Mutations in a minibinder designed against a Vibrio thalassae surface antigen

The target is a surface antigen from Vibrio thalassae, or possibly one domain of it.

Target sequence: MWGGDGDYNIGKFAASNYWSIKDNLVLASKVTVQTSGGDVPFDEKPTLQMRGFNHGRYRNDNILQGQFEGRWTFLPRFGLVAFVGLGETAEAEQDILRQTTIVTKGVGVRWQPLEQKKMNIRVDVVRGPKESALYLSVGEAF

Starting binder sequence: PPIIVEIGNADAGLVTVIEIVPDDDGNYDVTVVVYDADDEDRDDPLDYDEATVDAEEAIDIVMRSYNATMNA

Modelled complex:
Amino acid sequence: MWGGDGDYNIGKFAASNYWSIKDNLVLASKVTVQTSGGDVPFDEKPTLQMRGFNHGRYRNDNILQGQFEGRWTFLPRFGLVAFVGLGETAEAEQDILRQTTIVTKGVGVRWQPLEQKKMNIRVDVVRGPKESALYLSVGEAF
Amino acid sequence: PPIIVEIGNADAGLVTVIEIVPDDDGNYDVTVVVYDADDEDRDDPLDYDEATVDAEEAIDIVMRSYNATMNA
Repeated sequence: MWGGDGDYNIGKFAASNYWSIKDNLVLASKVTVQTSGGDVPFDEKPTLQMRGFNHGRYRNDNILQGQFEGRWTFLPRFGLVAFVGLGETAEAEQDILRQTTIVTKGVGVRWQPLEQKKMNIRVDVVRGPKESALYLSVGEAF
Repeated sequence: PPIIVEIGNADAGLVTVIEIVPDDDGNYDVTVVVYDADDEDRDDPLDYDEATVDAEEAIDIVMRSYNATMNA
């Protein structure tokens, strides 16, 4: 220990699953758990990582979240998505699943205008607990 | 409503995230943040800038950010 910061640790575990129902229909899921030990500074506490609210709005020592998305590709390089996110935050681990669930939901489009270009376009409309947001993504991230 | 623009370049390993929030004066609070693509938590910005601008300037910021990210 060299001093300066408080002693703390944060653990993060995530699992993803993809299920191809049809050649053009995929269900994707991701479940994430974050845990904390020690005296975590407020601005470094785990946060819910879901679309539909400001980054960092929902934070606490322990996080449980699930993200579930249906992806339907009904035309070449063009698809629709619908998704829901569920999250809970709690100060103590034993209080997870006993908190009010934070819900986000949205729909969007996915488009790759050129077959071999690294340009993927995503447009999402998302409703969070208190606000809506529009997400525009370009490039090959994600 | 807020508009969030994400620009990804996997070859450079960068993601630029631009948040555009309308204010009451007809301007936009624009925040531009660059992350390592592997920073899934978005906890460790590589670059950060913000400004309150009009719509034309907000669009210009988005276009410059796209070019900077894609040409990195």

All structures are computed, and each change in binding reflects how a prediction model scores that mutant's interface, with nothing measured.

The mutant P1M outperforms the starting design in silico. At the binder's N-terminus, Pro1 only grazes the target's Ser132, whereas Met1 lies against both Ser132 and Ala133. The longer, flexible side chain probably covers surface that the compact ring cannot reach. P1M is carried forward.

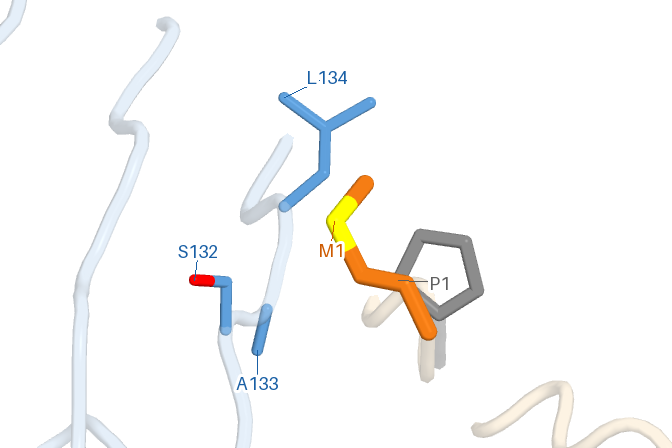
P1M beside the target's Ser132, Ala133 and Leu134, with the old side chain in gray, the new one in orange and target residues in blue. Dashes in these pictures mark polar contacts in a single prediction; a bond that most other predictions lack is treated as absent in the text.

A10P scores about level with the best design so far. In the loop after the binder's first strand, alanine and proline both rest against the target's Glu140. The ring finds no new partner, and Ala10 stays.

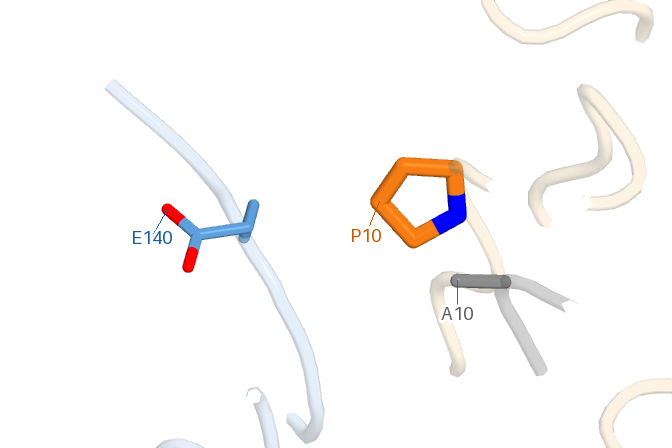
A10P next to the target's Glu140.

With P2H, the binder underperforms in silico. Its Pro2 leans on the target's Glu131 and makes a backbone hydrogen bond with Leu134. His2 keeps that bond, adds hydrogen bonds to Asn54 and the Ser132 backbone, and trades Glu131 for Ala133. The extra bonds bring no benefit, perhaps because proline's rigidity matters more just ahead of the binder's first strand.

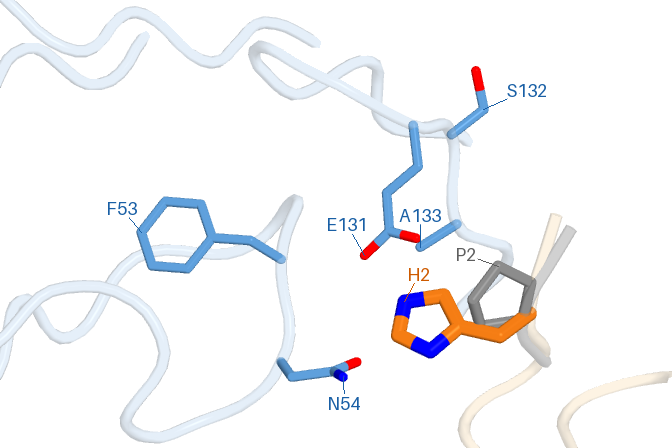
P2H among the target's Phe53, Asn54, Glu131, Ser132 and Ala133.

The double mutant A10G+D44H is superior by the score. Gly10 has less contact with the target's Glu140 than alanine had, and binder loop position 44 has no stable target contact as either aspartate or histidine. Elsewhere, the binder's Glu6 gains a hydrogen bond to the target's Ser137. Glycine may let the loop settle differently, but neither mutation can be credited alone. Both are retained.

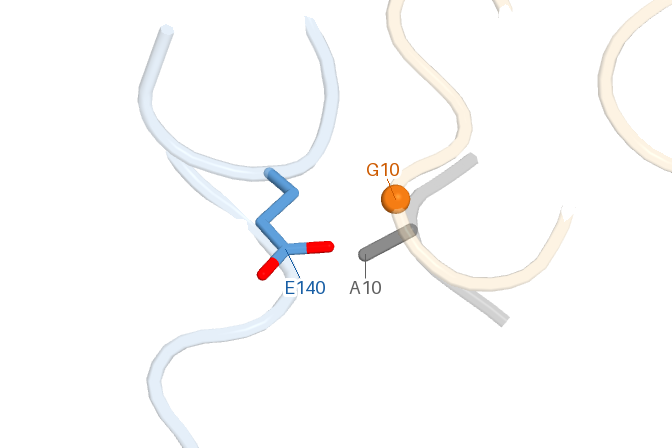
A10G beside the target's Glu140.

M1P+E6Y+I59V proves inferior to the best design so far. Restoring Pro1 gives up methionine's contacts with the target's Ala133 and Leu134. In the binder's first strand, Tyr6 keeps the backbone bonds and lies against the target's Tyr135, Ser137 and Phe142, but loses glutamate's salt bridge to Arg51 and hydrogen bond to Ser137. Position 59, in the binder's helix, makes no lasting target contact. The proline probably contributes, given the earlier comparison at position 1, and tyrosine may add to the cost.

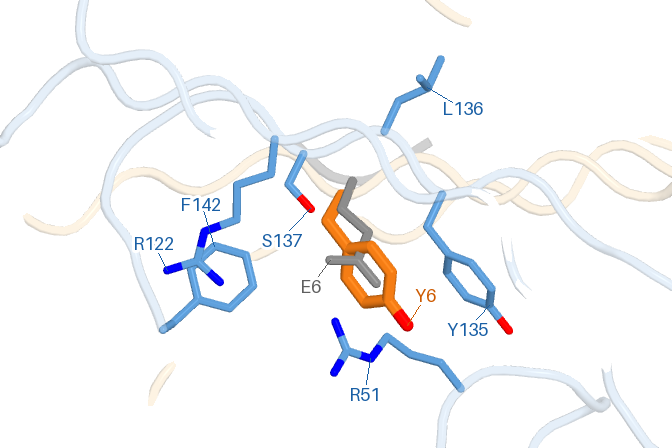
E6Y with the target's Arg51, Arg122, Tyr135, Leu136, Ser137 and Phe142.

I4Y+I7V also underperforms in silico. Both mutations lie in the binder's first strand. Tyr4 preserves isoleucine's backbone bonds to the target's Leu134 and Leu136 and its contact with Tyr135, while adding Ala133. Val7, one carbon smaller than isoleucine, nearly loses touch with the target's Val138, and the bond from the binder's Glu6 to Ser137 disappears. Looser hydrophobic packing at position 7 is a plausible cause, though Tyr4 could share the blame.

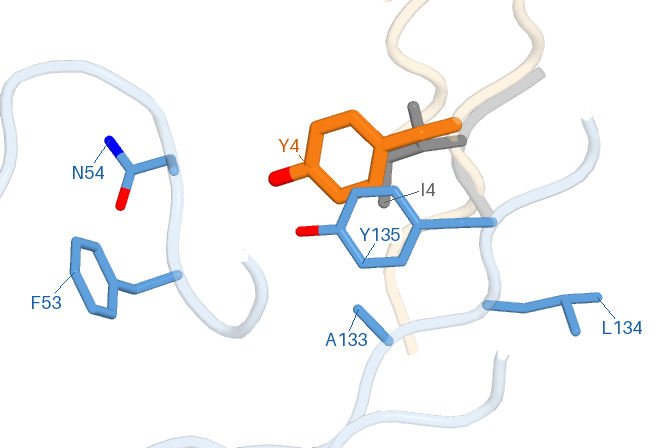
I4Y near the target's Phe53, Asn54, Ala133, Leu134 and Tyr135.

E50D leaves the score essentially unchanged. Neither acidic side chain, in the binder's fourth strand, engages the target consistently. A backbone hydrogen bond appears between the binder's Gly8 and the target's Glu140 without evident benefit, and the mutation is not kept.

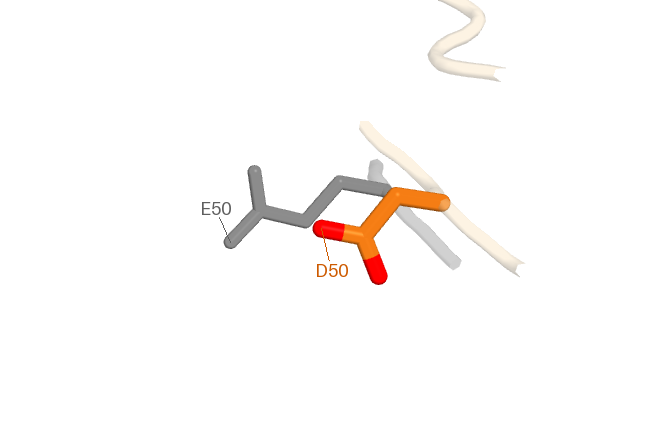
E50D, with no target residue close enough to be drawn.

The mutant I3F+E6D is far inferior by the score. In the binder's first strand, Phe3 meets the target's Leu134 just as isoleucine does. Asp6 retains the backbone bonds and the hydrogen bond to Ser137, but no longer reaches the target's Arg51 or Phe142. Since the charge is preserved, the shorter reach at position 6 is the likelier problem, although the two mutations are not separated here.

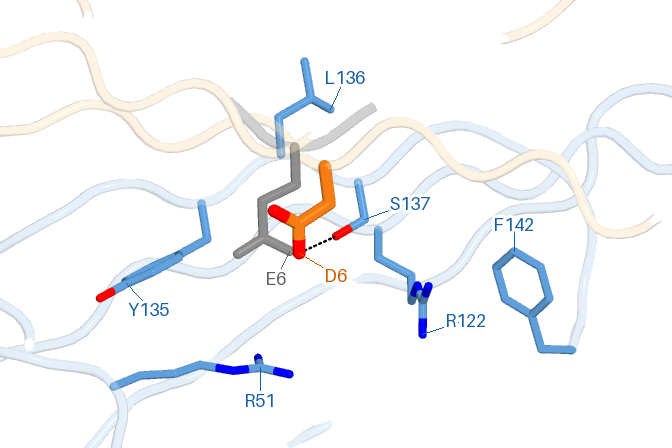
E6D among the target's Arg51, Arg122, Tyr135, Leu136, Ser137 and Phe142.

P2A underperforms the best design so far in silico. The binder's Ala2 still bonds to the backbone of the target's Leu134, but the contact with Glu131 goes, and neighboring Met1 slips off Ser132. With both a larger and a smaller replacement faring worse, the proline ring seems to help hold the binder's N-terminus in place.

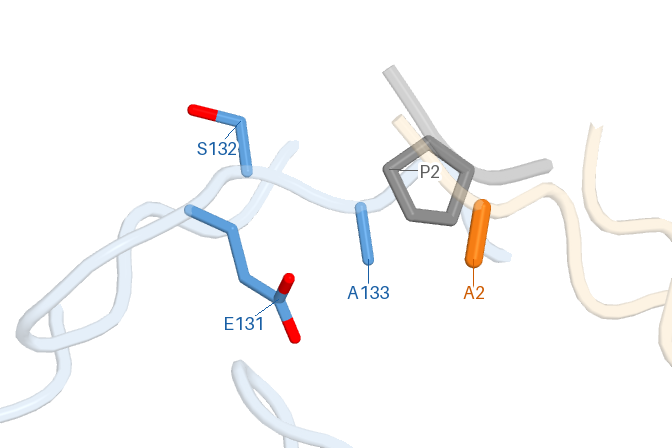
P2A beside the target's Glu131, Ser132 and Ala133.

Combining M1P+G10S+N67D gives a markedly inferior score. Pro1 again reduces the binder's N-terminal contact to a brush with the target's Ser132. Ser10 is as marginal against Glu140 as glycine, position 67 in the binder's helix has no regular partner, and the binder's Glu6 loses its bond to Ser137. Removing methionine likely accounts for part of the drop, but the contacts do not explain its size.

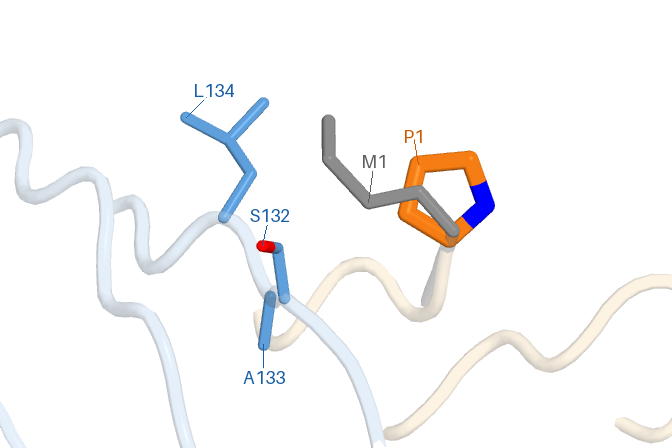
M1P alongside the target's Ser132, Ala133 and Leu134.

M1D+P2A+G10P underperforms by a wide margin in silico. The binder's Asp1 hydrogen-bonds to the backbone of the target's Ser132 in place of methionine's broad nonpolar contact, and Ala2 adds a backbone bond to Ser132 but leaves Glu131. Pro10 gains contact with the target's Glu140 and Phe142, while the bond from the binder's Glu6 to Ser137 is lost. P2A is already unfavorable alone, and a negative charge near the target's Glu131 may compound it.

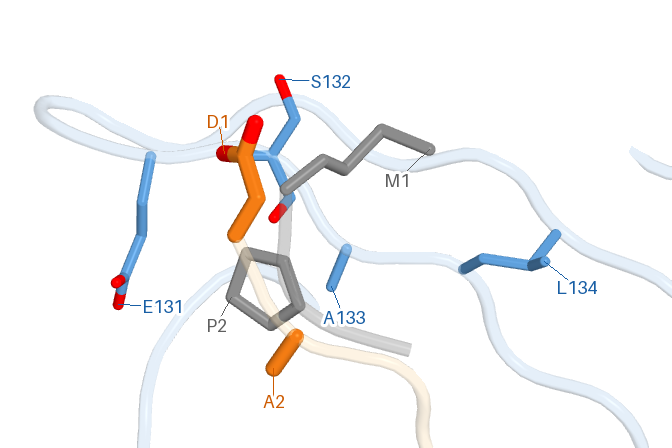
M1D and P2A with the target's Glu131, Ser132, Ala133 and Leu134.

The mutant I7N is much inferior by the score. Ile7, in the binder's first strand, sits against the target's Val138, but with asparagine the model cannot place the binder reliably, so no new contacts can be described. A polar amide is a poor partner for valine and favors strands less than isoleucine does, so either the packing or the strand itself may suffer.

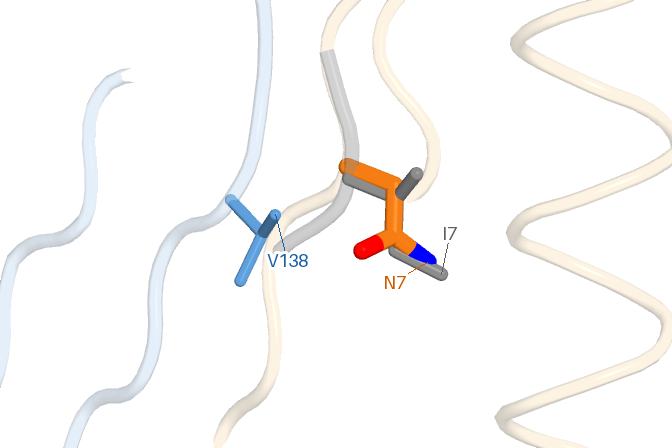
I7N and the target's Val138.

G8P performs about as well in silico as the best design so far. The binder's Gly8 makes a backbone hydrogen bond with the target's Val138, which proline, lacking an amide hydrogen, gives up. Pro8 instead touches Gly139 and Phe142, and binder positions 8 and 10 both bond to the Glu140 backbone, while Glu6 releases Ser137. Gains and losses appear to cancel, and glycine remains.

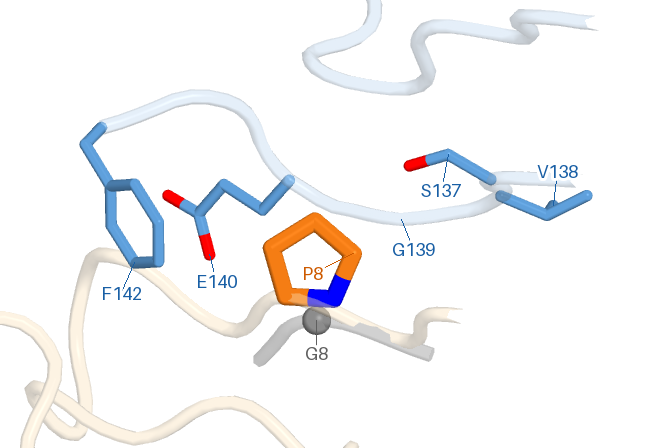
G8P beside target residues Ser137 to Glu140 and Phe142.

At the same position, G8W outperforms the best design so far in silico. The binder's Trp8 keeps the backbone bond to the target's Val138, adds one to Glu140, and lies against Gly139 and Phe142. Farther away, the binder's Asp41 gains hydrogen bonds to the target's Gln49 and His55, and the binder's Arg42 settles against His55. Unlike proline, tryptophan covers this surface without sacrificing the bond to Val138, which may explain the difference. G8W is adopted.

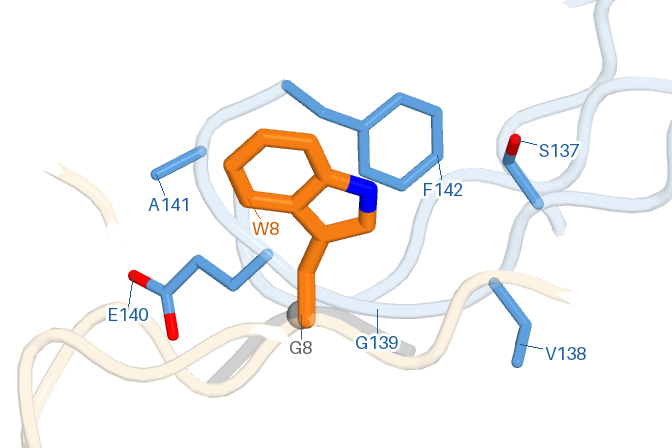
G8W beside target residues Ser137 to Phe142.

M1S+I3F+E56D is neither superior nor inferior by the score. The binder's Ser1 keeps only faint contact with the target's Ser132, while Phe3 reaches Leu136 as well as Leu134. Position 56 in the binder's helix stays clear of the target, and two loop contacts lapse, from the binder's Asp41 to Gln49 and its Arg42 to His55. Phenylalanine may compensate for the smaller residue at position 1, and its tolerance here points to Asp6 as the main liability in I3F+E6D. None of these mutations is kept.

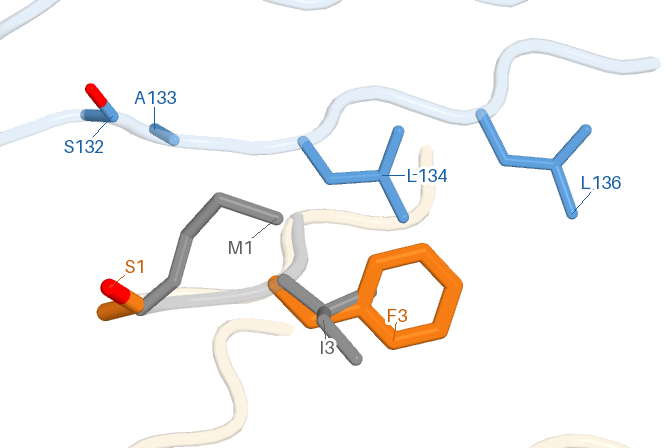
M1S and I3F with the target's Ser132, Ala133, Leu134 and Leu136.

The triple mutant P2V+N9K+E19D underperforms in silico. The binder's Val2 retains proline's contacts and adds the target's Ala133 and a backbone bond to Ser132. Lys9 forms a salt bridge with the target's Glu140, which asparagine only skims, and Asp19, in the binder's second strand, lightly touches His55 as well as Asn54. However, the binder's Asp41 and Arg42 lose their hydrogen bonds to the target's Gln49 and His55. The outcome fits a preference for proline's rigidity at position 2, though the cause is not isolated.

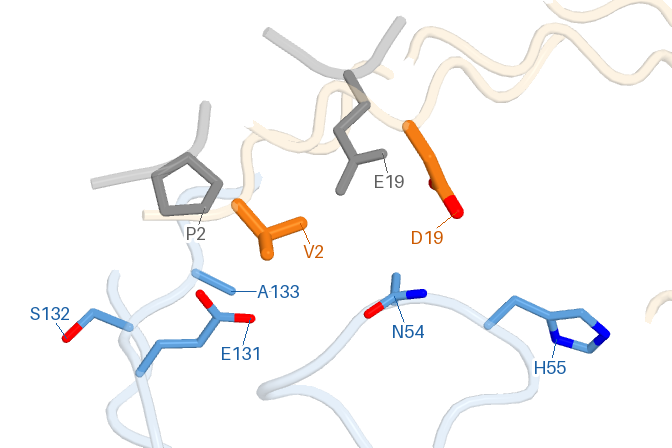
P2V and E19D near the target's Asn54, His55, Glu131, Ser132 and Ala133.

E6Q+W8G+D36R is superior by the score to the best design so far. The binder's Gln6 keeps glutamate's backbone bonds and hydrogen bond to the target's Ser137, and adds contact with Phe142, which Glu6 lacks in the Trp8 design. Gly8 loses tryptophan's packing but holds the backbone bonds to Val138 and Glu140. Position 36, in the binder's third strand, has no persistent target contact before or after. The binder's Gly10 now bonds to Glu140, its Asp11 pairs with Lys118 and its Val15 meets Phe142, while its Arg42 and Tyr66 leave His55 and Val138, respectively. Glutamine may suit this site by keeping glutamate's reach without its charge, but the gain belongs to the three mutations together, and all are kept.

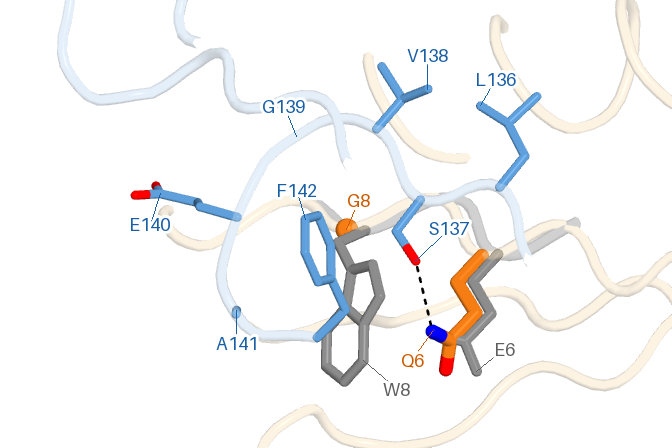
E6Q and W8G along target residues Leu136 to Phe142.

This mutant is the best design overall. It carries P1M+E6Q+A10G+D36R+D44H, has a confidently predicted interface and far outperforms the starting design in silico.

Final binder sequence: MPIIVQIGNGDAGLVTVIEIVPDDDGNYDVTVVVYRADDEDRDHPLDYDEATVDAEEAIDIVMRSYNATMNA

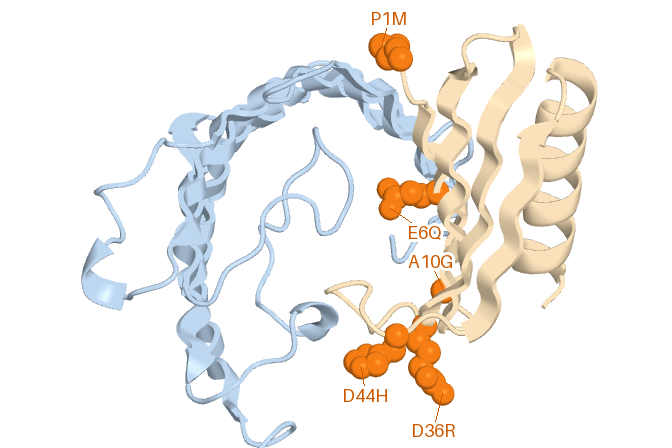
The whole final complex, with the target in pale blue, the binder in pale orange and side chains that differ from the start as orange spheres.

The predictions favor a binder that lays its first strand along the target's Leu134 to Glu140, with backbone hydrogen bonds from binder positions 2, 4, 6 and 8. Along this stretch they favor methionine over proline at position 1, proline at 2, and hydrophobic residues at 3, 4 and 7 against the target's Leu134, Tyr135 and Val138. Position 6 appears to need a polar side chain long enough to reach both Ser137 and Phe142, as glutamine and glutamate can. Position 8 accepts several residues, with tryptophan helpful alone but dispensable in combination, and glycine serves at 10. At the margins, the binder's Asp11 and Asp41 form salt bridges with the target's Lys118 and Lys12, although neither was varied.

The predictions argue against replacing the binder's Pro2 or putting asparagine at position 7 and, less certainly, against valine at 7, aspartate at 1, and aspartate or tyrosine at 6. Added hydrogen bonds or salt bridges do not by themselves improve predicted binding, and appear to count for less than preserving the fit along the paired strands.